Researcher: The target is a DUF4367 domain-containing protein from Clostridiaceae: MKKNASILLLIALAFTLLACKKDIPEAAYMDFITQLEEMNFSVNAEVTDKDILQGERRWLTVNETEHITVYLYDSGSSMEKDASNIDEGGTGYHNGNDSVEISWVSYPHFYKTDNIIILYVGEDETMIHALEDILGDQFAGYQG

The starting nanobody, numbered sequentially along its chain, is: EVQLVESGGGLVQAGGSLRLSCVASGITISLRVLAWYRQPPGNERDWVATIGPVYTTYADSVKGRFTVSRDNAKNTLYLQMNSLEPEDTATYYCWDQPNGIWGQGTLVTVSS

Structure prediction before any mutation:
Amino acid sequence: MKKNASILLLIALAFTLLACKKDIPEAAYMDFITQLEEMNFSVNAEVTDKDILQGERRWLTVNETEHITVYLYDSGSSMEKDASNIDEGGTGYHNGNDSVEISWVSYPHFYKTDNIIILYVGEDETMIHALEDILGDQFAGYQG
Amino acid sequence: EVQLVESGGGLVQAGGSLRLSCVASGITISLRVLAWYRQPPGNERDWVATIGPVYTTYADSVKGRFTVSRDNAKNTLYLQMNSLEPEDTATYYCWDQPNGIWGQGTLVTVSS
């Protein structure tokens, strides 16, 4: 009889470990990749470590030469909160108490939709036009 | 097994320069977010600089004096430290955020 309590504890711990992963909606992210592929871009995607923004990061290599970062959030409101931390020019991030100045290797372009933020650091006009077609206007970064 | 090995520390006079190296094994550094931290004697570890695939960022205290870079062919992270000041005296660590792995550290002493 007391062995049942020990078994229940082990089962509960195992379920807790297996169920600890937070669900992040991926529909908008997958739709974005699909739209790029429908425009004949090749896309290779990797899950990678977080950086300055709070969203879960995906690193996309597009046509083997351009790189796009996607940040996924658990809700649209979480996304909007983090998007508001980015300065209009895209070179500052302010999360309440801390301020971080960012040196990009090229021109930053920030877009948002649903529960994702999309960042393109680059100058390729074909890429910029495709992102505008899919996502609309930038909310931060280099405006041209 | 992931390992990070720092080197290049030493004694330098104020105004001098040093280049620190962090050789990584067990990971490929090319797309990772990597950082340098430092621990002054008797104090907590402080963030110094971060490098990602398309950006760098620096603590205010080192901006304009320190430069973080990487050499993917050598799987090595660098910290170029110029215009060193006595308050830069610390043990410097490289850090691999995804694995939570620190190097052993390399001591930098800046004398006035």
């Amino acid at each position: 009889m007391k062995k049942n309590a020990s078994i229940l504890l082990l089962i509960a711990l195992a379920f807790t470990l297996l169920a600890c992963k937070k669900d992040i909606p991926e529909a908008a992210y997958m739709d974005f990749i699909t739209q790029l592929e429908e425009m004949n871009f090749s896309v290779n995607a990797e899950v990678t470590d977080k950086d300055i923004l709070q969203g879960e990061r995906r690193w996309l290599t597009v046509n083997e030469t351009e790189h796009i970062t996607v940040y996924l959030y658990d809700s649209g409101s979480s996304m909007e909160k983090d998007a508001s931390n980015i300065d209009e020019g895209g070179t500052g991030y302010h999360n309440g108490n801390d301020s971080v100045e960012i040196s990009w290797v090229s021109y930053p372009h920030f877009y948002k939709t649903d529960n994702i933020i999309i960042l393109y650091v680059g100058e390729d006009e074909t890429m910029i036009h495709a992102l505008e077609d899919i996502l609309g206007d930038q909310f931060a970064g280099y405006q041209g | 097994e992931v390992q990070l090995v720092e080197s290049g520390g030493g004694l330098v006079q104020a105004g001098g320069s040093l280049r620190l190296s962090c050789v990584a094994s067990g990971i490929t550094i090319s797309l990772r977010v990597l950082a340098w931290y430092r621990q002054p004697p008797g104090n907590e570890r402080d963030w110094v600089a971060t490098i990602g695939p398309v950006y760098t960022t620096y603590a205010d205290s080192v901006k304009g004096r320190f430069t973080v870079s990487r050499d993917n062919a050598k799987n090595t992270l660098y910290l170029q430290m110029n215009s060193l000041e006595p308050e830069d005296t610390a043990t410097y660590y490289c850090w691999d955020q995804p694995n939570g792995i620190w190097g052993q550290g390399t001591l930098v002493t800046v004398s006035s």

Modeller: All structures and binding effects here are computed rather than measured.

Researcher: In CDR2, binder V54 touches target W59, W104, V105 and V121, while T57 touches V100 and hydrogen-bonds to the E101 backbone. Is a V54Q, T57I mutant stronger, weaker or unchanged?

Modeller: Stronger, by prediction, so it becomes the running best. Q54 loses W104 but keeps the others, including a backbone hydrogen bond with V105. I57 trades threonine's hydrogen bond for contact with target I52, V100 and I102. That greasy patch plausibly suits isoleucine, though neither edit is isolated.

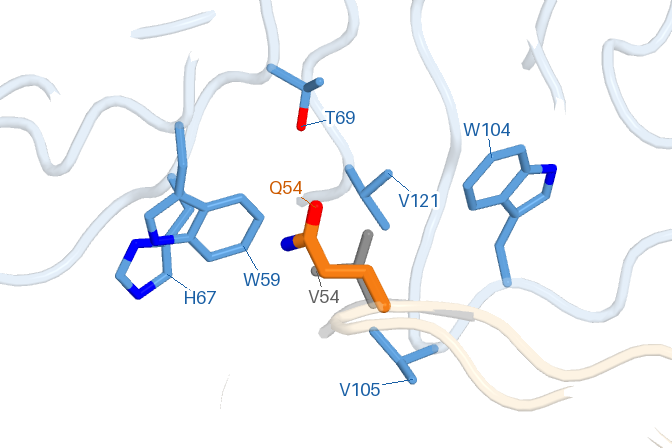
V54Q beside target W59, W104, V105 and V121, with the old side chain gray, the new one orange and target residues blue. These views use one predicted model apiece and draw its polar contacts as dashes; a bond that most other predictions lack is treated as absent in the text.

Researcher: Binder P98, in CDR3, rests against target D49. Would one anticipate weaker binding from P98R?

Modeller: No, better binding is anticipated, and R98 is carried forward. It forms a salt bridge with D49 and a hydrogen bond to target T48. A positive charge suits this acidic loop, apparently enough to outweigh lost CDR1 contacts, including binder R32's own bridge to D49.

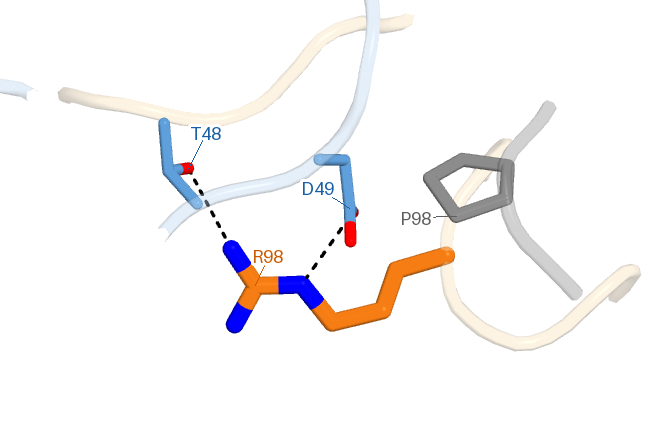
P98R with target T48 and D49.

Researcher: In the running best, binder I57 leans on target I102. Should we expect I57Q to improve things?

Modeller: No, expect a large decline. Q57 only grazes target I52, V100, E101 and I102. A polar amide probably makes a poor substitute for isoleucine on this mostly hydrophobic surface.

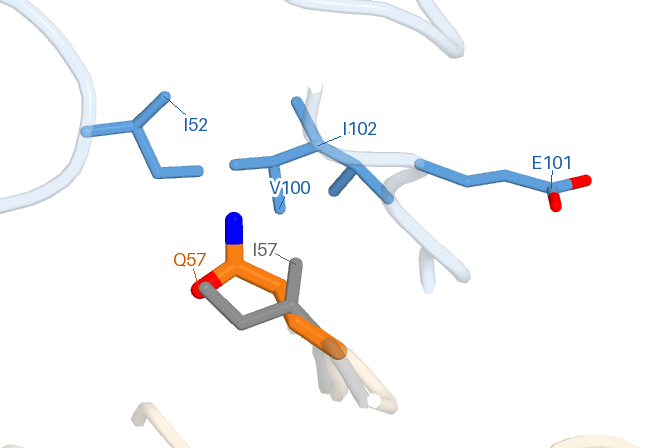
I57Q with target I52, V100, E101 and I102.

Researcher: Binder Q54 touches target W59, V105 and V121, and Y55 sits against D51, I52, I102 and W104. Does Q54T with Y55W favour or disfavour binding?

Modeller: The pair is predicted to disfavour it. Both new residues keep the same partners, and the backbone bond to V105 survives, so the contacts neither explain the drop nor single out an edit.

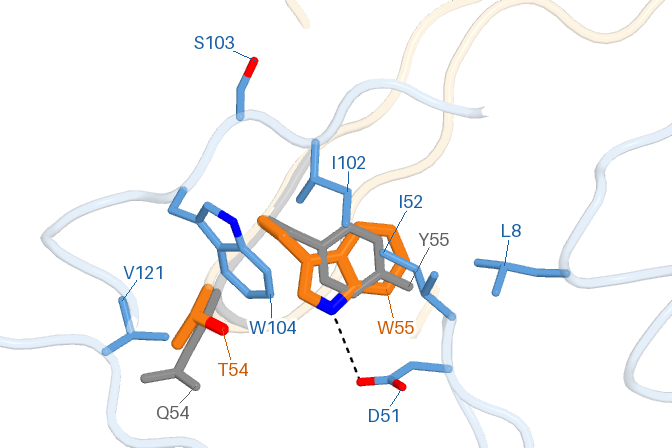
Y55W and Q54T near target D51, I52, W104 and V121, with the old binder laid onto the new pose.

Researcher: Binder V33, in CDR1, skims target K50, D51 and R57, and P53, in CDR2, touches W59. Where does V33Y with P53V fall: stronger, weaker or unchanged?

Modeller: Weaker, in the prediction. Y33 settles against D51 and V53 still meets W59. Tyrosine may be too bulky beside that loop, but either edit could be responsible.

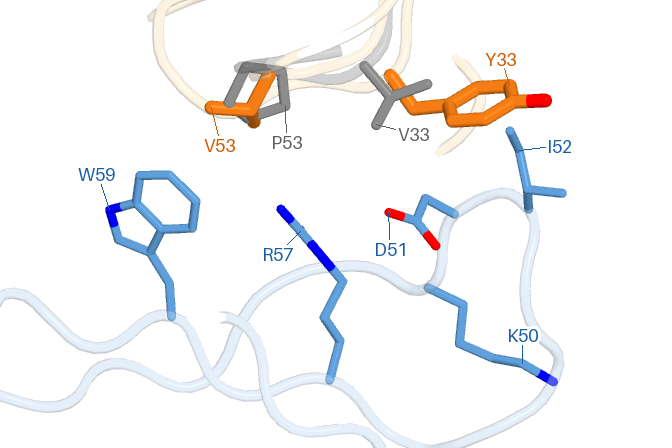
V33Y and P53V with target K50, D51, R57 and W59.

Researcher: Binder P53 contacts target W59, and I57 contacts I102. Would a P53L, I57R mutant be expected to bind less well?

Modeller: Yes, weaker binding is anticipated. L53 retains W59, while the new arginine touches V100 instead of I102. Binder V33 and Y55 gain interactions with target D51, yet the mutant still falls behind. Charge on the hydrophobic patch is a plausible cost, consistent with I57Q, although P53L may contribute.

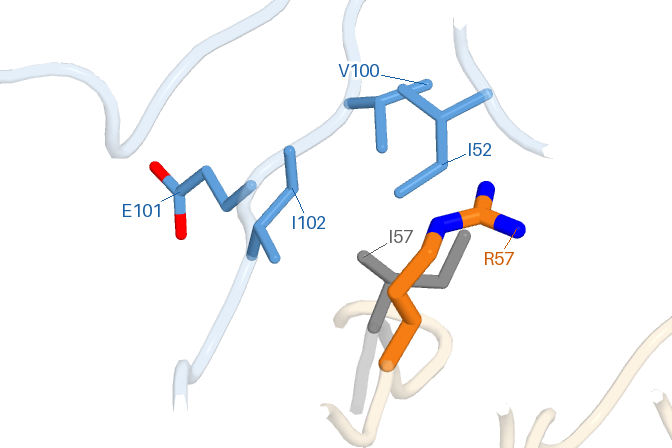
I57R with target I52, V100, E101 and I102.

Researcher: Binder Y55 lies against target D51, I52, I102 and W104. If we introduce Y55D, should the binder improve?

Modeller: No, expect a steep decline. The prediction offers no reliable binding pose, so there are no new contacts to read. Aspartate presumably sacrifices the ring's hydrophobic packing while bringing a negative charge near D51.

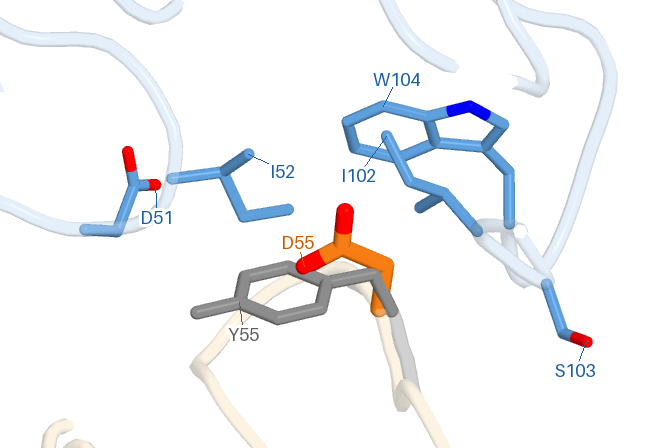
Y55D near target D51, I52, I102 and W104, with the mutant laid onto the earlier design's pose.

Researcher: And Y55R, replacing that same tyrosine: favourable or unfavourable?

Modeller: Strongly unfavourable, as modelled, again without a trustworthy pose. Arginine could in principle pair with target D51, but both charges fare badly here. That suggests the site needs an aromatic ring against I52, I102 and W104 more than a charge partner.

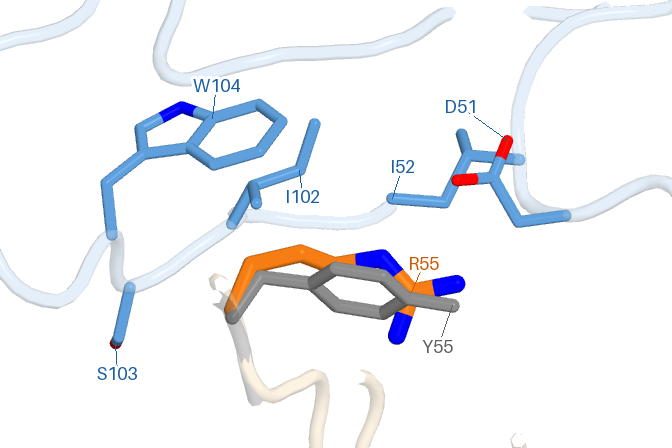
Y55R near target D51, I52, I102 and W104, with the mutant laid onto the earlier design's pose.

Researcher: Binder L31, in CDR1, and P53 both touch target W59. Would you class L31N with P53R as stronger, weaker or unchanged?

Modeller: Essentially unchanged in predicted binding, so the running best stays. N31 has no stable partner. R53 keeps W59, bridges to target E46 and hydrogen-bonds to T48, but also approaches the target's positively charged R57. These gains and costs may cancel.

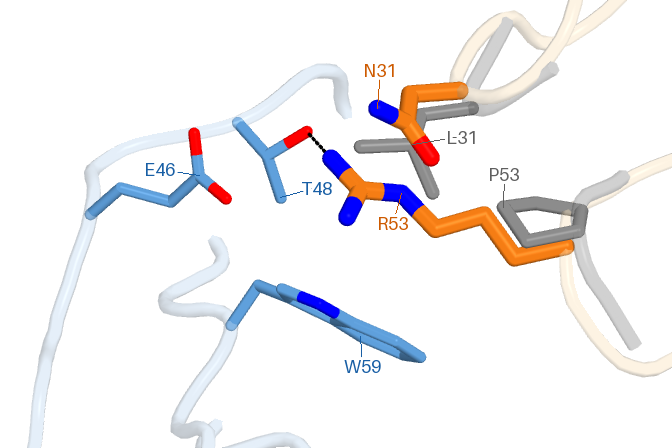
P53R and L31N with target E46, T48 and W59, with the old binder laid onto the new pose.

Researcher: Binder V33 lightly contacts target K50, D51 and R57, while Q54 meets W59, V105 and V121. Would one anticipate a loss from V33Y with Q54W?

Modeller: Yes, much weaker binding is anticipated, and no dependable pose emerges. The other V33Y mutant still had one, so tryptophan crowding the site around 54 is a reasonable suspicion, though it is not isolated.

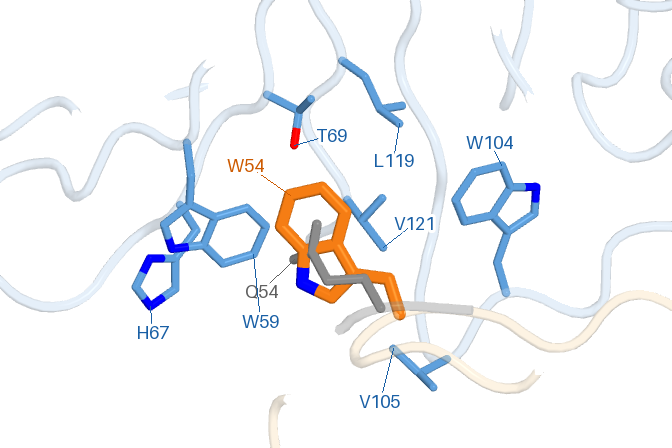
Q54W with target W59, H67, T69, W104, V105 and V121.

Researcher: Should we expect improvement from L31Q alone, replacing the binder leucine that rests on target W59?

Modeller: No, expect no meaningful change, and L31 stays. Q31 only brushes W59, and the pose shifts. Together with the L31N mutant, this suggests the leucine's contact contributes little.

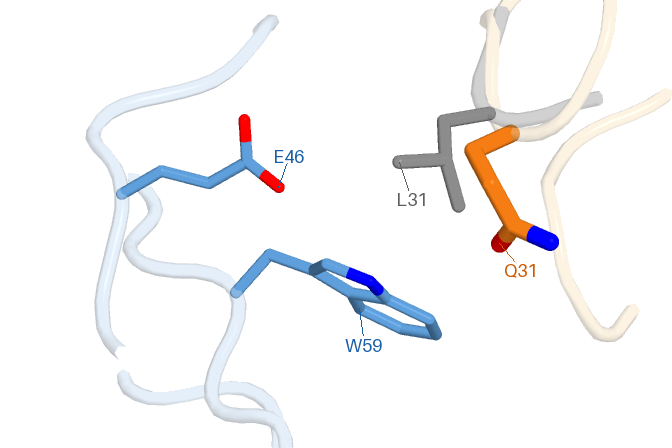
L31Q with target E46 and W59.

Researcher: How does V33P affect binding, given the binder valine's glancing contact with target K50, D51 and R57?

Modeller: It disfavours predicted binding. P33 presses against D51, and binder L31 gains a backbone hydrogen bond to target R57, so the contacts don't account for the decline. Proline might constrain the CDR1 backbone awkwardly.

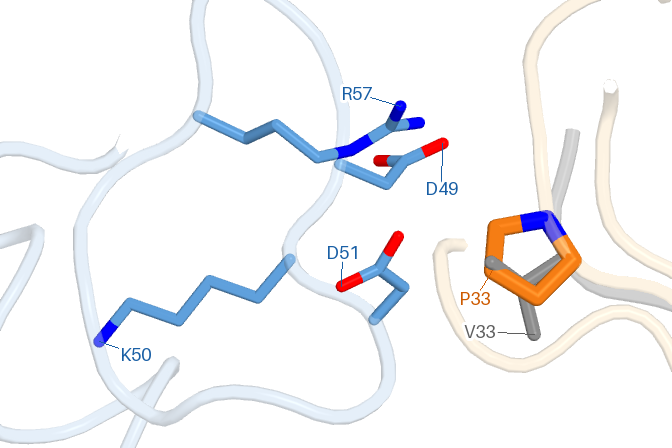
V33P with target D49, K50, D51 and R57, with the old binder laid onto the new pose.

Researcher: Binder P53 touches target W59, and Y55 touches D51, I52, I102 and W104. Is P53V with Y55W stronger, weaker or unchanged?

Modeller: Stronger, by prediction, making it the running best. V53 keeps W59, while W55 retains all four partners and adds a hydrogen bond to D51. Tryptophan offers both a broad ring and an NH donor, which may suit this mixed site. Each edit appeared earlier in a weaker mutant, so either their former partners, Q54T and V33Y, were costly, or these two work best together.

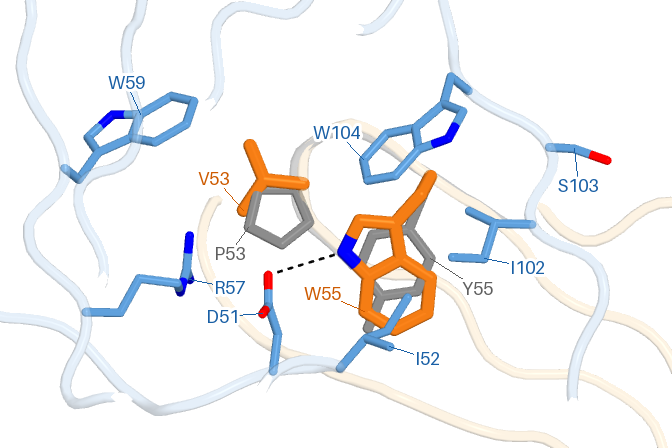
Y55W and P53V with target D51, I52, W59, I102 and W104, with the old binder laid onto the new pose.

Researcher: Binder I57 now contacts target V100 and I102, and R98 bridges to D49. Would I57N with R98K be expected to bind less well?

Modeller: Yes, far weaker binding is anticipated. K98 preserves the salt bridge, but N57 only skims target V100 and E101. Binder framework residue W47 also loses its contacts with target N4, A5 and L8. Given I57Q, the polar residue at 57 is the likelier cause.

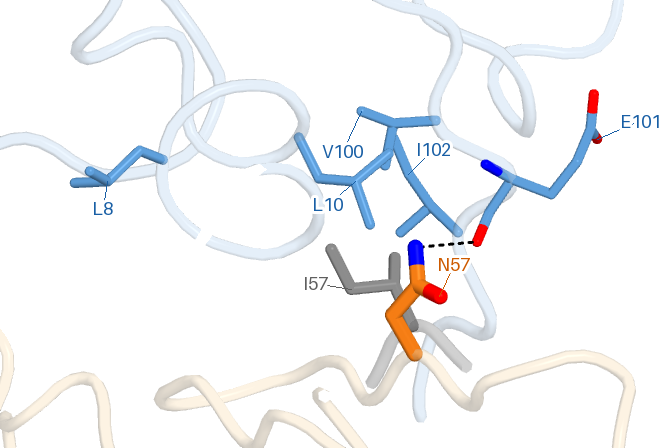
I57N with target V100, E101 and I102.

Researcher: Binder Q54 meets target W59, V105 and V121, and Q97, in CDR3, hydrogen-bonds to the target's K50 backbone. Should Q54T with Q97N bring an improvement?

Modeller: No, expect a large decline. T54 keeps the same partners. N97 loses the K50 bond and touches target I11 and F15, while binder R98 also picks up F15. The shorter amide may not reach K50, but Q54T has now featured in two weaker mutants, so both edits are suspect.

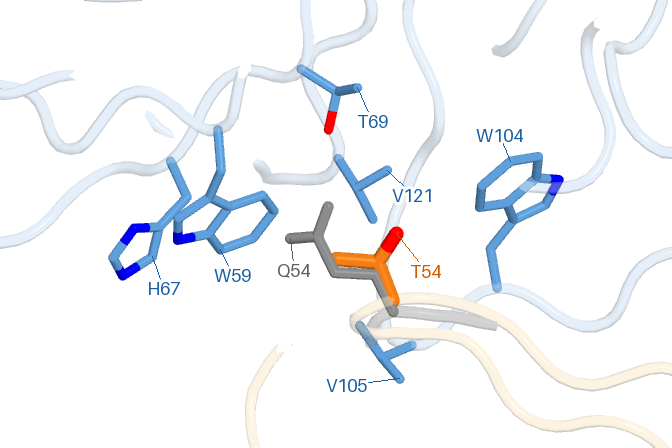
Q54T with target W59, H67, T69, W104, V105 and V121.

Researcher: Does Q97I with R98S help or hinder, replacing the binder residues that bond to the target's K50 backbone and D49?

Modeller: It is predicted to hinder binding. I97 contacts target F15 but cannot make glutamine's side-chain hydrogen bond, and S98 offers D49 a hydrogen bond in place of a salt bridge. Binder R32 regains its bridge to D49, and L31 gains contacts with target T48 and R57, apparently without making up the difference.

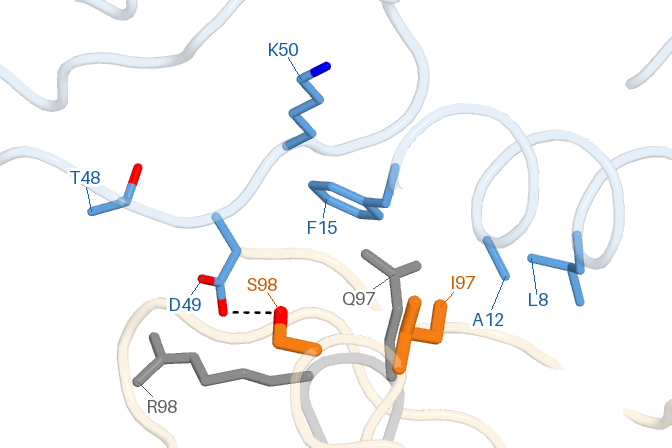
Q97I and R98S with target F15, T48, D49 and K50.

Researcher: Which design is best overall?

Modeller: The one carrying P53V, V54Q, Y55W, T57I and P98R. It is predicted to bind far better than the start, with a confidently modelled interface: EVQLVESGGGLVQAGGSLRLSCVASGITISLRVLAWYRQPPGNERDWVATIGVQWTIYADSVKGRFTVSRDNAKNTLYLQMNSLEPEDTATYYCWDQRNGIWGQGTLVTVSS

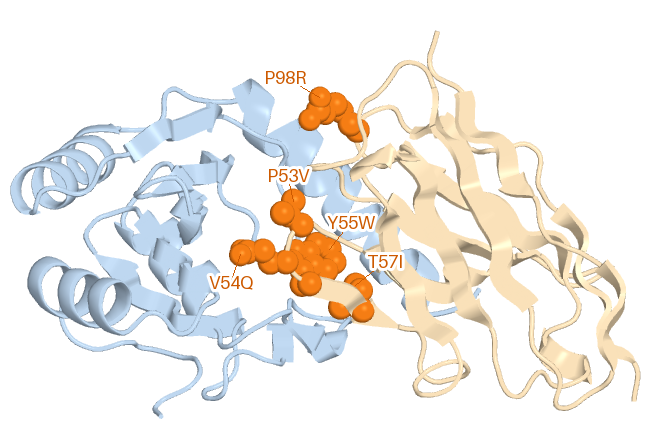
The whole final complex, with the target pale blue, the binder pale orange and side chains that differ from the start as orange spheres.

Researcher: What does this target want from a binder?

Modeller: The predictions favour an interface centred on CDR2, with the backbones of binder 54 and 56 hydrogen-bonded to target V105 and S103. They favour an aromatic at 55 against target I52, I102 and W104, with tryptophan also bonding to D51, and a hydrophobe such as isoleucine at 57 against V100 and I102. Binder V53 and Q54 lie against target W59, while position 31 appears tolerant.

In CDR3, they favour arginine at 98 for target D49 and keeping Q97 for the K50 backbone. The framework adds contacts that no edit tests directly: binder Y37, W47 and T50 meet the target helix at L8, and binder D46 and K63 bridge to target K2 and E101 respectively.

The predictions argue against charge at binder 55, amides at 57 and proline at 33. Less certainly, because the evidence comes from paired edits, they also disfavour arginine at 57, tyrosine at 33, and threonine or tryptophan at 54.